# Mutating a nanobody against an ArnR1-like winged helix-turn-helix protein

The target is an ArnR1-like winged helix-turn-helix domain-containing protein from Candidatus Moranbacteria.

Target sequence: MSTNRYSRIIAVLADTKRPLSILLLTRRVNERYLKEYAPSLVGGDVKILIAQGFIEIDDKKCFLLTSLGITCSEANGEKDRSNDRFCLV

Starting nanobody, numbered sequentially: EVQLVESGGGVVQPGGSLRLSCAASGSTISGHFMAWYRQAPGKQRELVALITDGGQIQSADSVKGRFTISRVNAKDTVYLQMNSLRPEDTALYYCYMLIIDLFDAAVYWGQGTLVTVSS

The predicted pose of the binder on its target:
Amino acid sequence: MSTNRYSRIIAVLADTKRPLSILLLTRRVNERYLKEYAPSLVGGDVKILIAQGFIEIDDKKCFLLTSLGITCSEANGEKDRSNDRFCLV
Amino acid sequence: EVQLVESGGGVVQPGGSLRLSCAASGSTISGHFMAWYRQAPGKQRELVALITDGGQIQSADSVKGRFTISRVNAKDTVYLQMNSLRPEDTALYYCYMLIIDLFDAAVYWGQGTLVTVSS
């Protein structure tokens, strides 16, 4: 499993103005990073990110960053090239 | 309705062991992400260990090497084997199930089972 995918998911959620469903999140990650991830693969990553406190689920079954996730996205956004560094607190 | 029921908590001396169980009803656990969290008095709830639907495991650094999460899907039960217990492990321990599919997401929590490690 690549830590780049975690940071990509977090970056997409940080840039969106509203929570995203798993299908829309997957589509946005694939479009931004020129990938073809399956929604099930992104869903598995989201489960881990929720368990570690970076993502939460809203009352419409959509996903958004927690305060910790926002802090992590700001730290990751300072990387220029894909150093596979993921902000794990 | 989905329910998670923890058991196995109790009072134990430092260095002792306990095995927590979490039985699911109203849903199978097969195909679902499971975890244990704990909350000590005056502290925020923290992840202790997780086990993915594929059986992959991660544990918090504070318990690594001492606690082991496992699952028996045929029994709809998740376990936490806790060895070499320390006073700082004293907490209310919660079972957690996370369901994510293409169109839905749901989180379920147990009521918690108390673990007290008395010095």
């Amino acid at each position: 499993m690549s830590t780049n995918r975690y940071s990509r998911i977090i970056a997409v959620l940080a840039d969106t103005k509203r929570p995203l469903s798993i299908l829309l999140l997957t589509r946005r990650v694939n479009e931004r990073y020129l990938k073809e991830y399956a929604p099930s693969l992104v869903g598995g990553d989201v489960k881990i990110l929720i368990a570690q406190g970076f993502i939460e689920i809203d009352d419409k079954k959509c996903f958004l960053l927690t305060s910790l996730g926002i802090t992590c996205s700001e730290a990751n956004g300072e990387k220029d090239r894909s150093n596979d560094r993921f902000c794990l607190v | 309705e989905v329910q998670l029921v923890e058991s196995g908590g109790g009072v134990v001396q430092p260095g002792g062991s306990l095995r927590l169980s979490c039985a699911a009803s109203g849903s199978t656990i097969s195909g679902h992400f499971m975890a244990w969290y704990r909350q000590a008095p005056g502290k925020q709830r923290e992840l202790v260990a997780l086990i993915t639907d594929g059986g992959q495991i991660q544990s918090a650094d504070s318990v690594k090497g001492r606690f082991t999460i496992s699952r028996v899907n045929a029994k709809d039960t998740v376990y936490l084997q806790m060895n070499s217990l320390r006073p700082e492990d004293t907490a209310l321990y919660y079972c957690y199930m996370l369901i994510i599919d293409l169109f839905d997401a749901a989180v379920y929590w147990g009521q918690g089972t108390l673990v007290t490690v008395s010095s």

All structures and binding outcomes here are computed predictions, with no measured affinities behind them.

## Step 1: I100V

With I100V in CDR3, predicted affinity is about the same as for the starting design, which remains the baseline. Ile100 packs against the target's Val46, Lys47 and Phe63. Valine, one carbon smaller, keeps Lys47 and Phe63 and meets Ile22 instead of Val46. Trading one hydrophobic partner for another appears to be an even exchange.

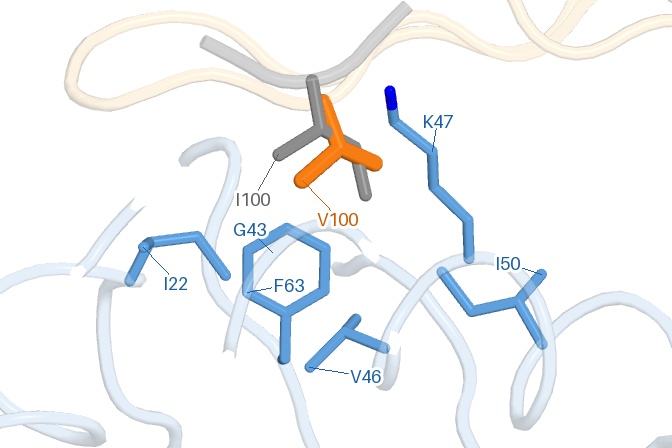
I100V beside target Ile22, Val46, Lys47 and Phe63, with the old side chain in gray, the new one in orange and target residues in blue. Here and below, any dashes link polar atoms that lie close in one sampled model; a bond that most other predictions lack is treated as absent in the text.

## Step 2: A105Y

The CDR3 mutation A105Y is predicted to impair binding severely. Ala105 lies against the target's strand residues Ile57, Lys61 and Phe63, and makes a backbone hydrogen bond to Lys61. With tyrosine, the complex cannot be modelled confidently. Such a close backbone approach probably leaves room for a methyl group but not an aromatic ring.

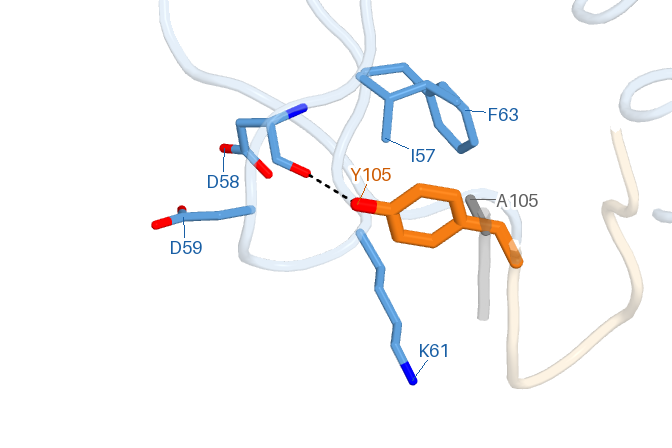
A105Y with target Ile57, Lys61 and Phe63.

## Step 3: F33A and D53Y

Combining F33A in CDR1 with D53Y in CDR2 gives a far poorer predicted binder. In the baseline, Phe33 covers Lys47, Ile48 and Ala51 on a target helix, while Asp53 forms a salt bridge with Lys47. The variant has no reliable binding orientation. It removes both hydrophobic surface and a complementary charge, and this step cannot separate their effects.

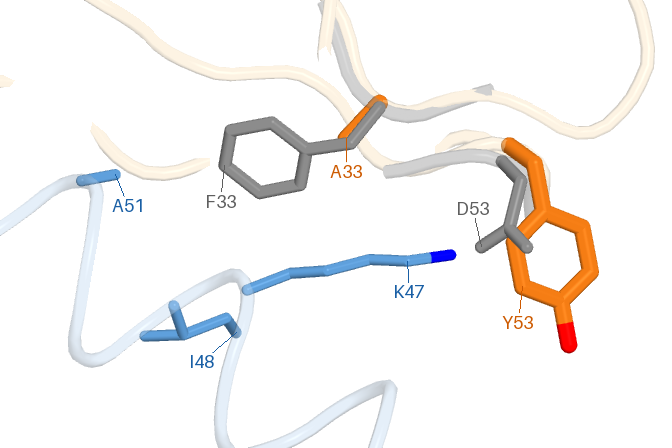
F33A and D53Y laid onto the baseline pose, with target Lys47, Ile48 and Ala51.

## Step 4: F33D

Predicted affinity is lower with F33D. Aspartate still touches the target's Lys47 but gives up the phenylalanine's packing on Ile48 and Ala51, and the binder's Asp53 loses its salt bridge to Lys47. Although an acid might seem a natural partner for lysine, this position apparently needs to cover the nonpolar surface beside it.

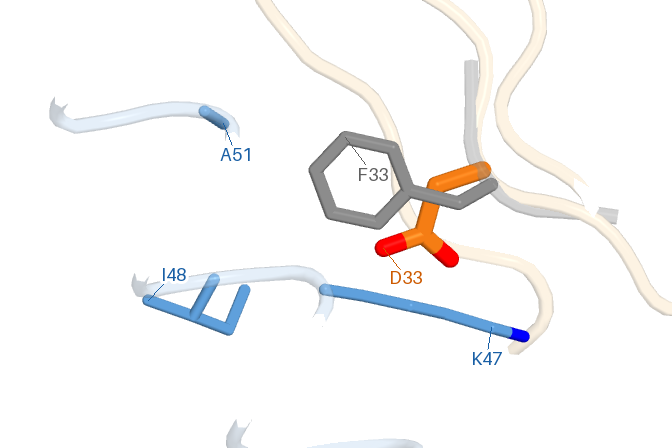
F33D with target Lys47, Ile48 and Ala51.

## Step 5: T52S and L102F

Together, T52S in CDR2 and L102F in CDR3 are predicted to impair binding. Residue 52 only grazes the target's Ile48, whether threonine or serine. Leu102 rests on target Pro39, and phenylalanine retains this contact while also reaching Leu23. The added packing does not explain the decline, which cannot be assigned to either mutation alone.

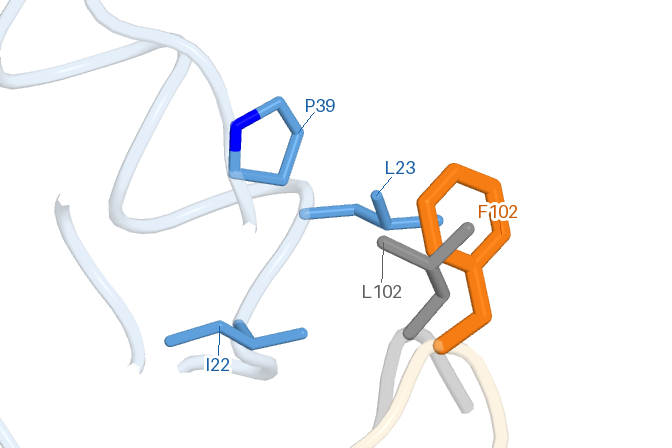
L102F with target Ile22, Leu23 and Pro39.

## Step 6: L50I

L50I in CDR2 leaves predicted affinity essentially unchanged and is not kept. Leucine brushes the target's Ala51, and its isomer lightly touches Ile48 as well. Elsewhere, the binder's Asp53 loses its salt bridge to Lys47 and its Gln58 loses a hydrogen bond to target Gln52. Neither polar link therefore seems indispensable.

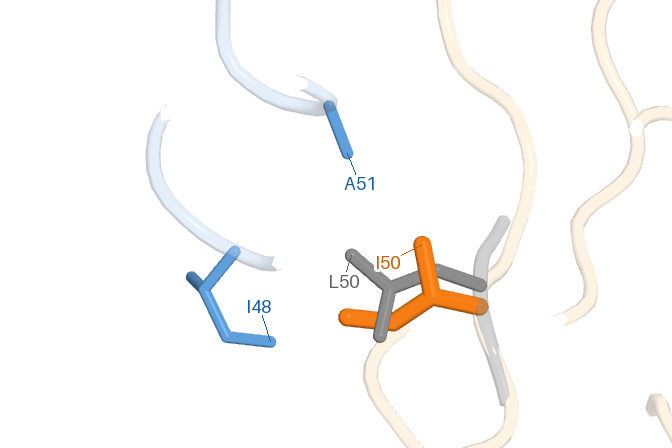
L50I with target Ile48 and Ala51.

## Step 7: D53F

On its own, D53F makes the nanobody a much poorer predicted binder. The carboxylate that pairs with the target's Lys47 becomes an aromatic ring, and no dependable docking arrangement emerges. Since step 6 tolerates losing this salt bridge, the likelier problem is a bulky hydrophobe beside the lysine's charge. The same could apply to the tyrosine in step 3.

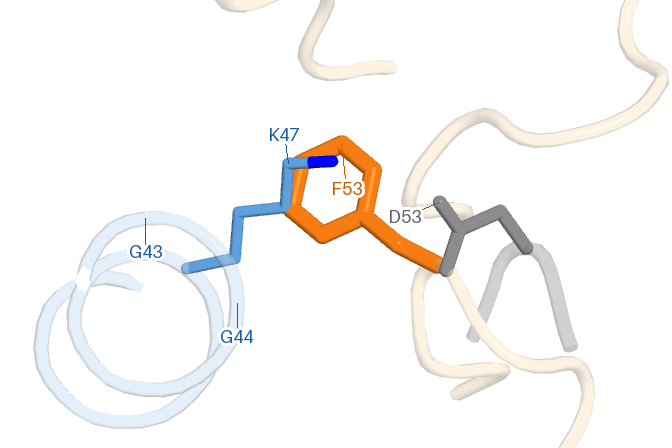
D53F laid onto the baseline pose, with target Gly43, Gly44 and Lys47.

## Step 8: Q56M

The CDR2 mutation Q56M makes no appreciable difference to predicted affinity, so the baseline stands. Gln56 has only a glancing contact with the target's Met1, and methionine an equally slight one with Ile48. At the rim of the interface, a more hydrophobic side chain seems to find little to bury.

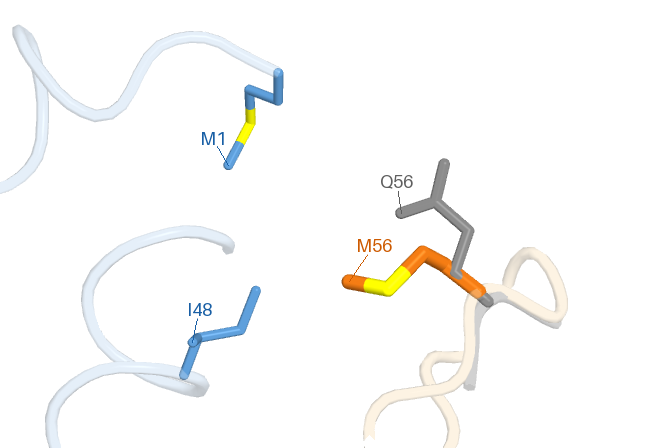
Q56M with target Met1 and Ile48.

## Step 9: L98D

With L98D in CDR3, predicted affinity is far lower. Leu98 packs against the target's Lys47 and Ile50, whereas the aspartate variant cannot be placed on the target with confidence. Burying a carboxylate next to isoleucine would strip away its water, a cost that the nearby lysine apparently does not repay.

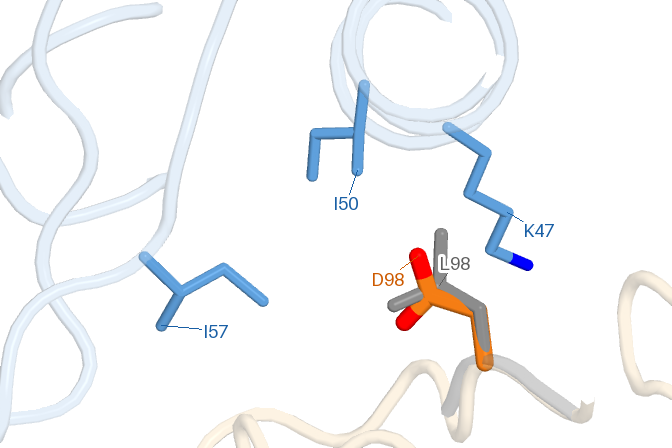
L98D laid onto the baseline pose, with target Lys47, Ile50 and Ile57.

## Step 10: D104Y

D104Y, also in CDR3, yields a poorer predicted binder. Asp104 both lies against the target's Lys61 and forms a salt bridge with it. Tyrosine makes no persistent contact with the target. The acid probably helps secure this part of the loop, and a neutral ring offers no substitute.

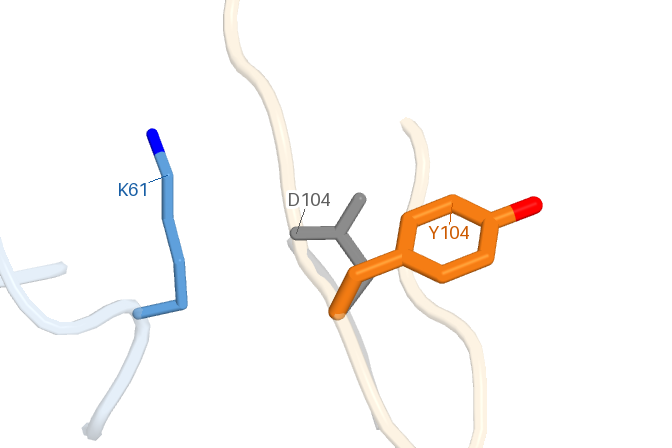
D104Y with target Lys61.

## Step 11: T52F and A105L

The pairing of T52F and A105L is predicted to impair binding greatly. Thr52 only skims the target's Ile48, while Ala105 fits against Ile57, Lys61 and Phe63. With both enlarged, the modelled arrangement becomes unreliable. Crowding at position 105 would agree with step 2, although the new phenylalanine may also contribute.

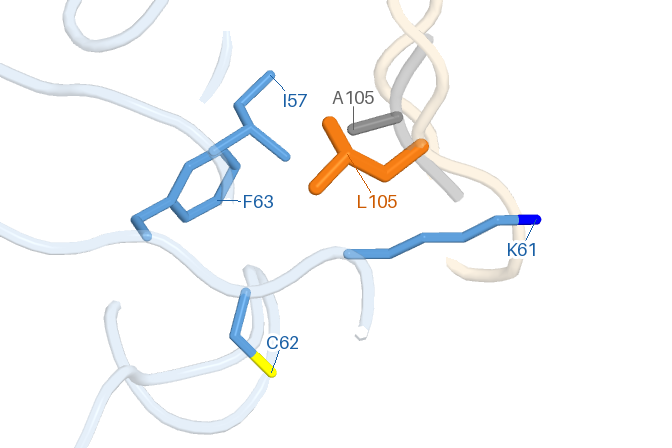
A105L with target Ile57, Lys61, Cys62 and Phe63.

## Step 12: F33L

F33L gives a better predicted binder and becomes the baseline. Like phenylalanine, leucine packs on the target's Lys47, Ile48 and Ala51. Around it, the binder's Gly31 gains a backbone hydrogen bond to Lys47 and Thr52 settles onto Ile48. In exchange, framework Leu47 leaves target Ala51 and the Asp53 salt bridge is lost. A smaller side chain that stays hydrophobic, unlike the aspartate of step 4, may let CDR1 and CDR2 sit closer to the helix.

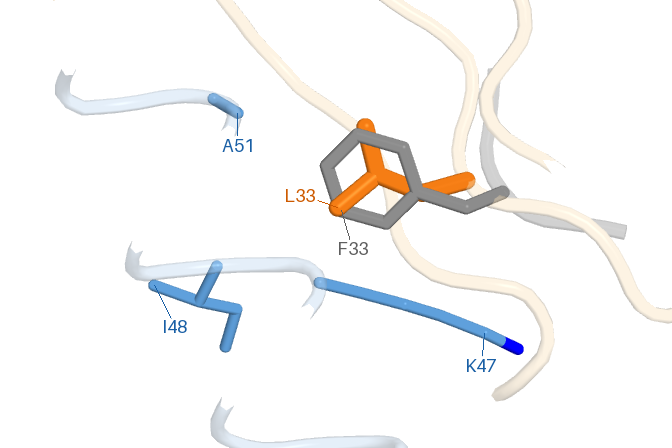
F33L with target Lys47, Ile48 and Ala51.

## Step 13: L50Q and D104W

Adding L50Q and D104W to the new baseline makes predicted affinity much lower. Leu50 lightly touches the target's Ala51 and Gln52, and Asp104 pairs with Lys61. The variant finds no trustworthy position on the target. Removing the acid is a plausible cause, given step 10, but the polar glutamine or the bulk of tryptophan could add to the loss.

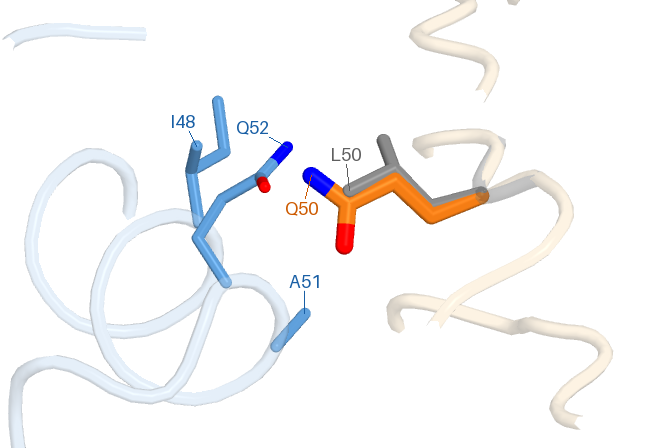
L50Q laid onto the baseline pose, with target Ile48, Ala51 and Gln52.

## Step 14: G54E

Predicted affinity holds roughly level with G54E in CDR2, and the mutation is not carried forward. Neither glycine nor glutamate maintains contact with the target. The added charge presumably stays in solvent, with no partner within reach.

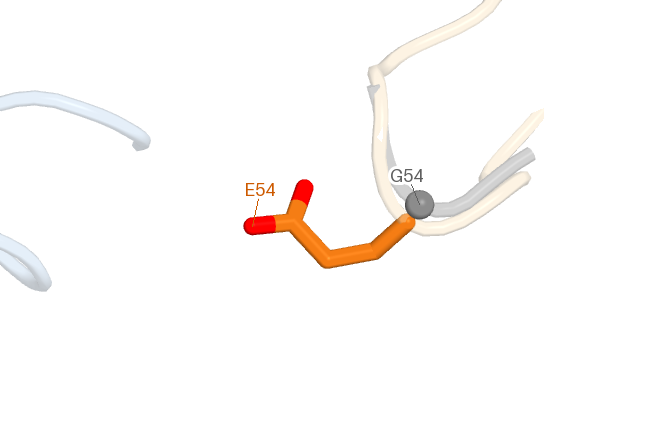
G54E, with no target residue close enough to be drawn.

## Step 15: I100W

The I100W variant is a far poorer predicted binder. In the current baseline, Ile100 touches the target's Ile22, Val46, Lys47 and Phe63. Tryptophan keeps these and adds Gly43, while the binder's Tyr96 reaches target Ala51. However, the backbone hydrogen bonds from Gly31 to Lys47 and from Ala105 to Lys61 disappear, as does the packing of Leu102 on target Leu23. The large ring seems to gain local contact by propping the surrounding loops away.

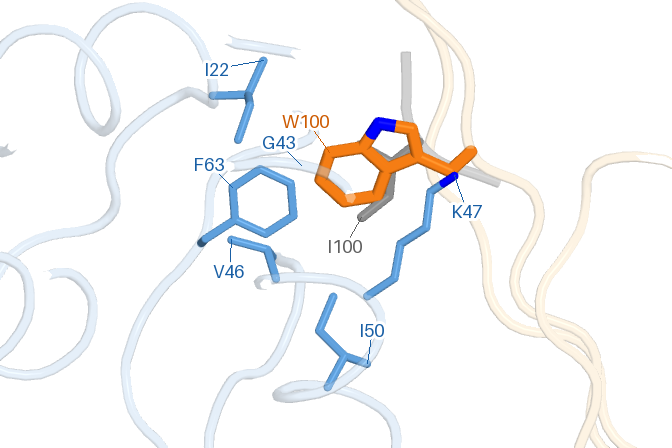
I100W with target Ile22, Gly43, Val46, Lys47 and Phe63.

## Step 16: L98W

L98W is predicted to impair binding sharply. Leucine's packing on the target's Lys47 and Ile50 gives way to a complex with no well-defined arrangement. Tryptophan offers ample nonpolar surface, so its size and rigid shape are the probable obstacles. Read with step 9, this suggests a site that rejects both charge and bulk.

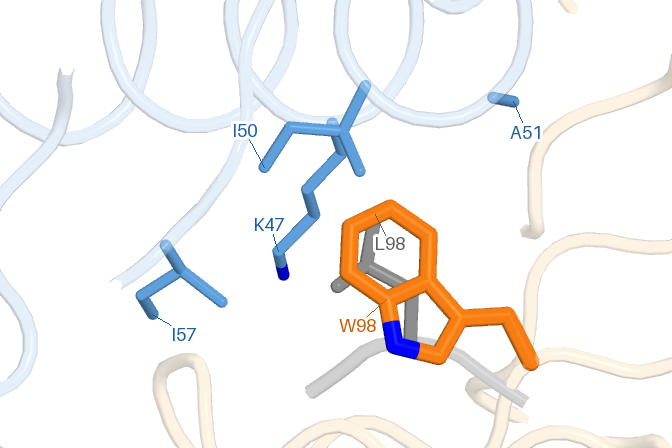
L98W laid onto the baseline pose, with target Lys47, Ile50, Ala51 and Ile57.

## Step 17: I100V

Introduced alongside Leu33, I100V gives higher predicted affinity and joins the baseline. Valine releases the target's Val46 but keeps Ile22, Lys47 and Phe63, and the binder's Phe103 now packs on target Leu23. The smaller side chain may let CDR3 settle more comfortably. Because the same mutation is neutral in step 1, its benefit appears to depend on F33L, the only difference between the two backgrounds.

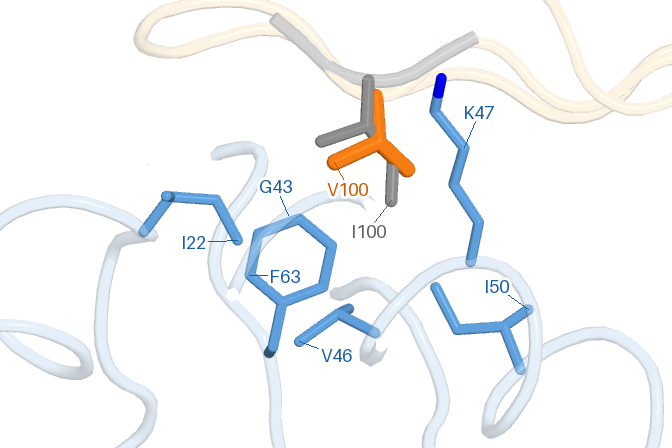
I100V with target Ile22, Val46, Lys47 and Phe63.

## Step 18: L98V and A106G

The CDR3 mutations L98V and A106G are together predicted to improve binding, and both enter the baseline. Val98 preserves leucine's packing on the target's Lys47 and Ile50, while residue 106 merely brushes Ile57 before and after. The binder's Tyr96 gains contact with target Ala51 and Val100 with Gly43, though Phe103 leaves Leu23. Less bulk or a more flexible backbone could bring the loop nearer the helix, but neither mutation is tested alone.

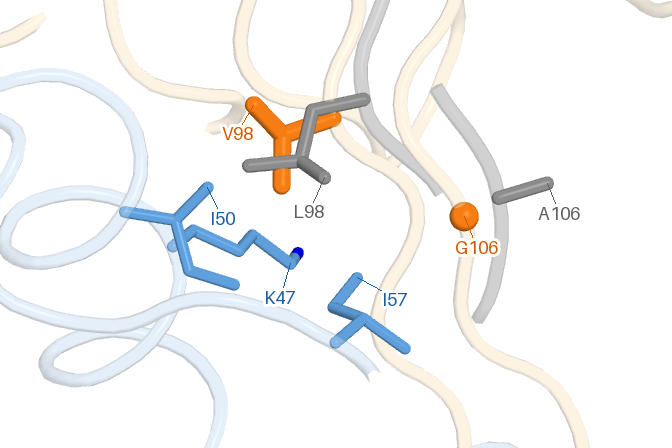
L98V and A106G with target Lys47, Ile50 and Ile57.

## Step 19: V98Q

With V98Q, predicted affinity is markedly lower, and valine is retained. Val98 sits against the target's Lys47 and Ile50, whereas the glutamine variant has no credible modelled placement. Its longer side chain ends in an amide that would need hydrogen-bond partners in largely nonpolar surroundings. Even uncharged polarity thus seems unwelcome here.

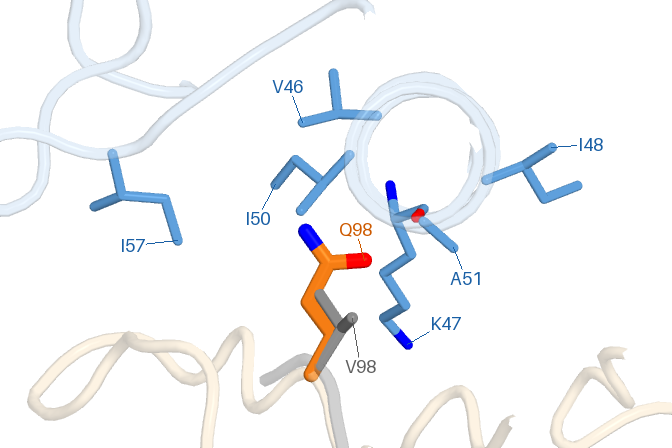
V98Q laid onto the baseline pose, with target Lys47, Ile50, Ala51 and Ile57.

## The resulting design

The best design carries F33L, L98V, I100V and A106G. It is a far better predicted binder than the starting nanobody, and its interface is modelled with confidence.

Final sequence: EVQLVESGGGVVQPGGSLRLSCAASGSTISGHLMAWYRQAPGKQRELVALITDGGQIQSADSVKGRFTISRVNAKDTVYLQMNSLRPEDTALYYCYMVIVDLFDAGVYWGQGTLVTVSS

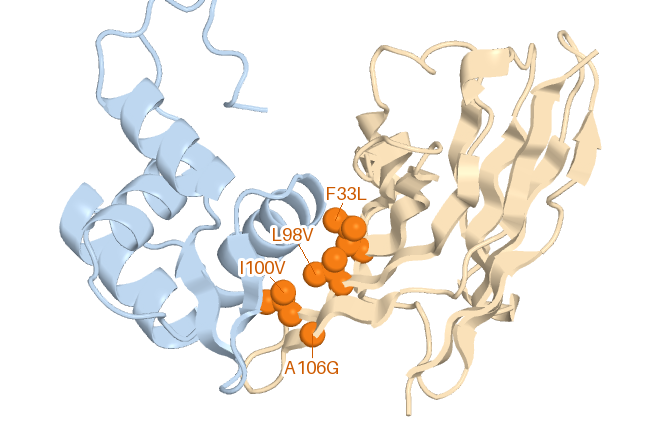
The final complex, with the target in pale blue, the binder in pale orange and side chains that differ from the start as orange spheres.

## What this target wants from a binder

The predictions favor compact aliphatic side chains around the target helix bearing Lys47. Leucine at binder position 33 covers Lys47, Ile48 and Ala51. Valine or leucine at 98 meets Lys47 and Ile50, and valine at 100 fits among Ile22, Gly43, Lys47 and Phe63. Beyond this core, the binder's Leu102 rests on Leu23 and Pro39, Thr52 on Ile48, Tyr96 on Ala51 and framework Leu47 on Gln52. Against the target's strands, the predictions favor keeping the small Ala105, with its backbone hydrogen bond to Lys61.

Polar partners complete the modelled interface. The binder's Asp104 pairs with Lys61, and Asp53 again pairs with Lys47 in the final design, although that bridge comes and goes. Both acids are best retained. Hydrogen bonds run from the binder's Gly31 backbone to Lys47, from Tyr37 to the Ala51 backbone and from Gln58 to Gln52. The peripheral positions 54 and 56 accept the substitutions tried, without predicted gain.

The predictions disfavor aspartate at 33 or 98, glutamine at 98, aromatic replacements for either lysine-pairing acid, and large rings at 98, 100 or 105. Overall, they favor hydrophobic side chains small enough to let the nanobody's backbone lie close to the target.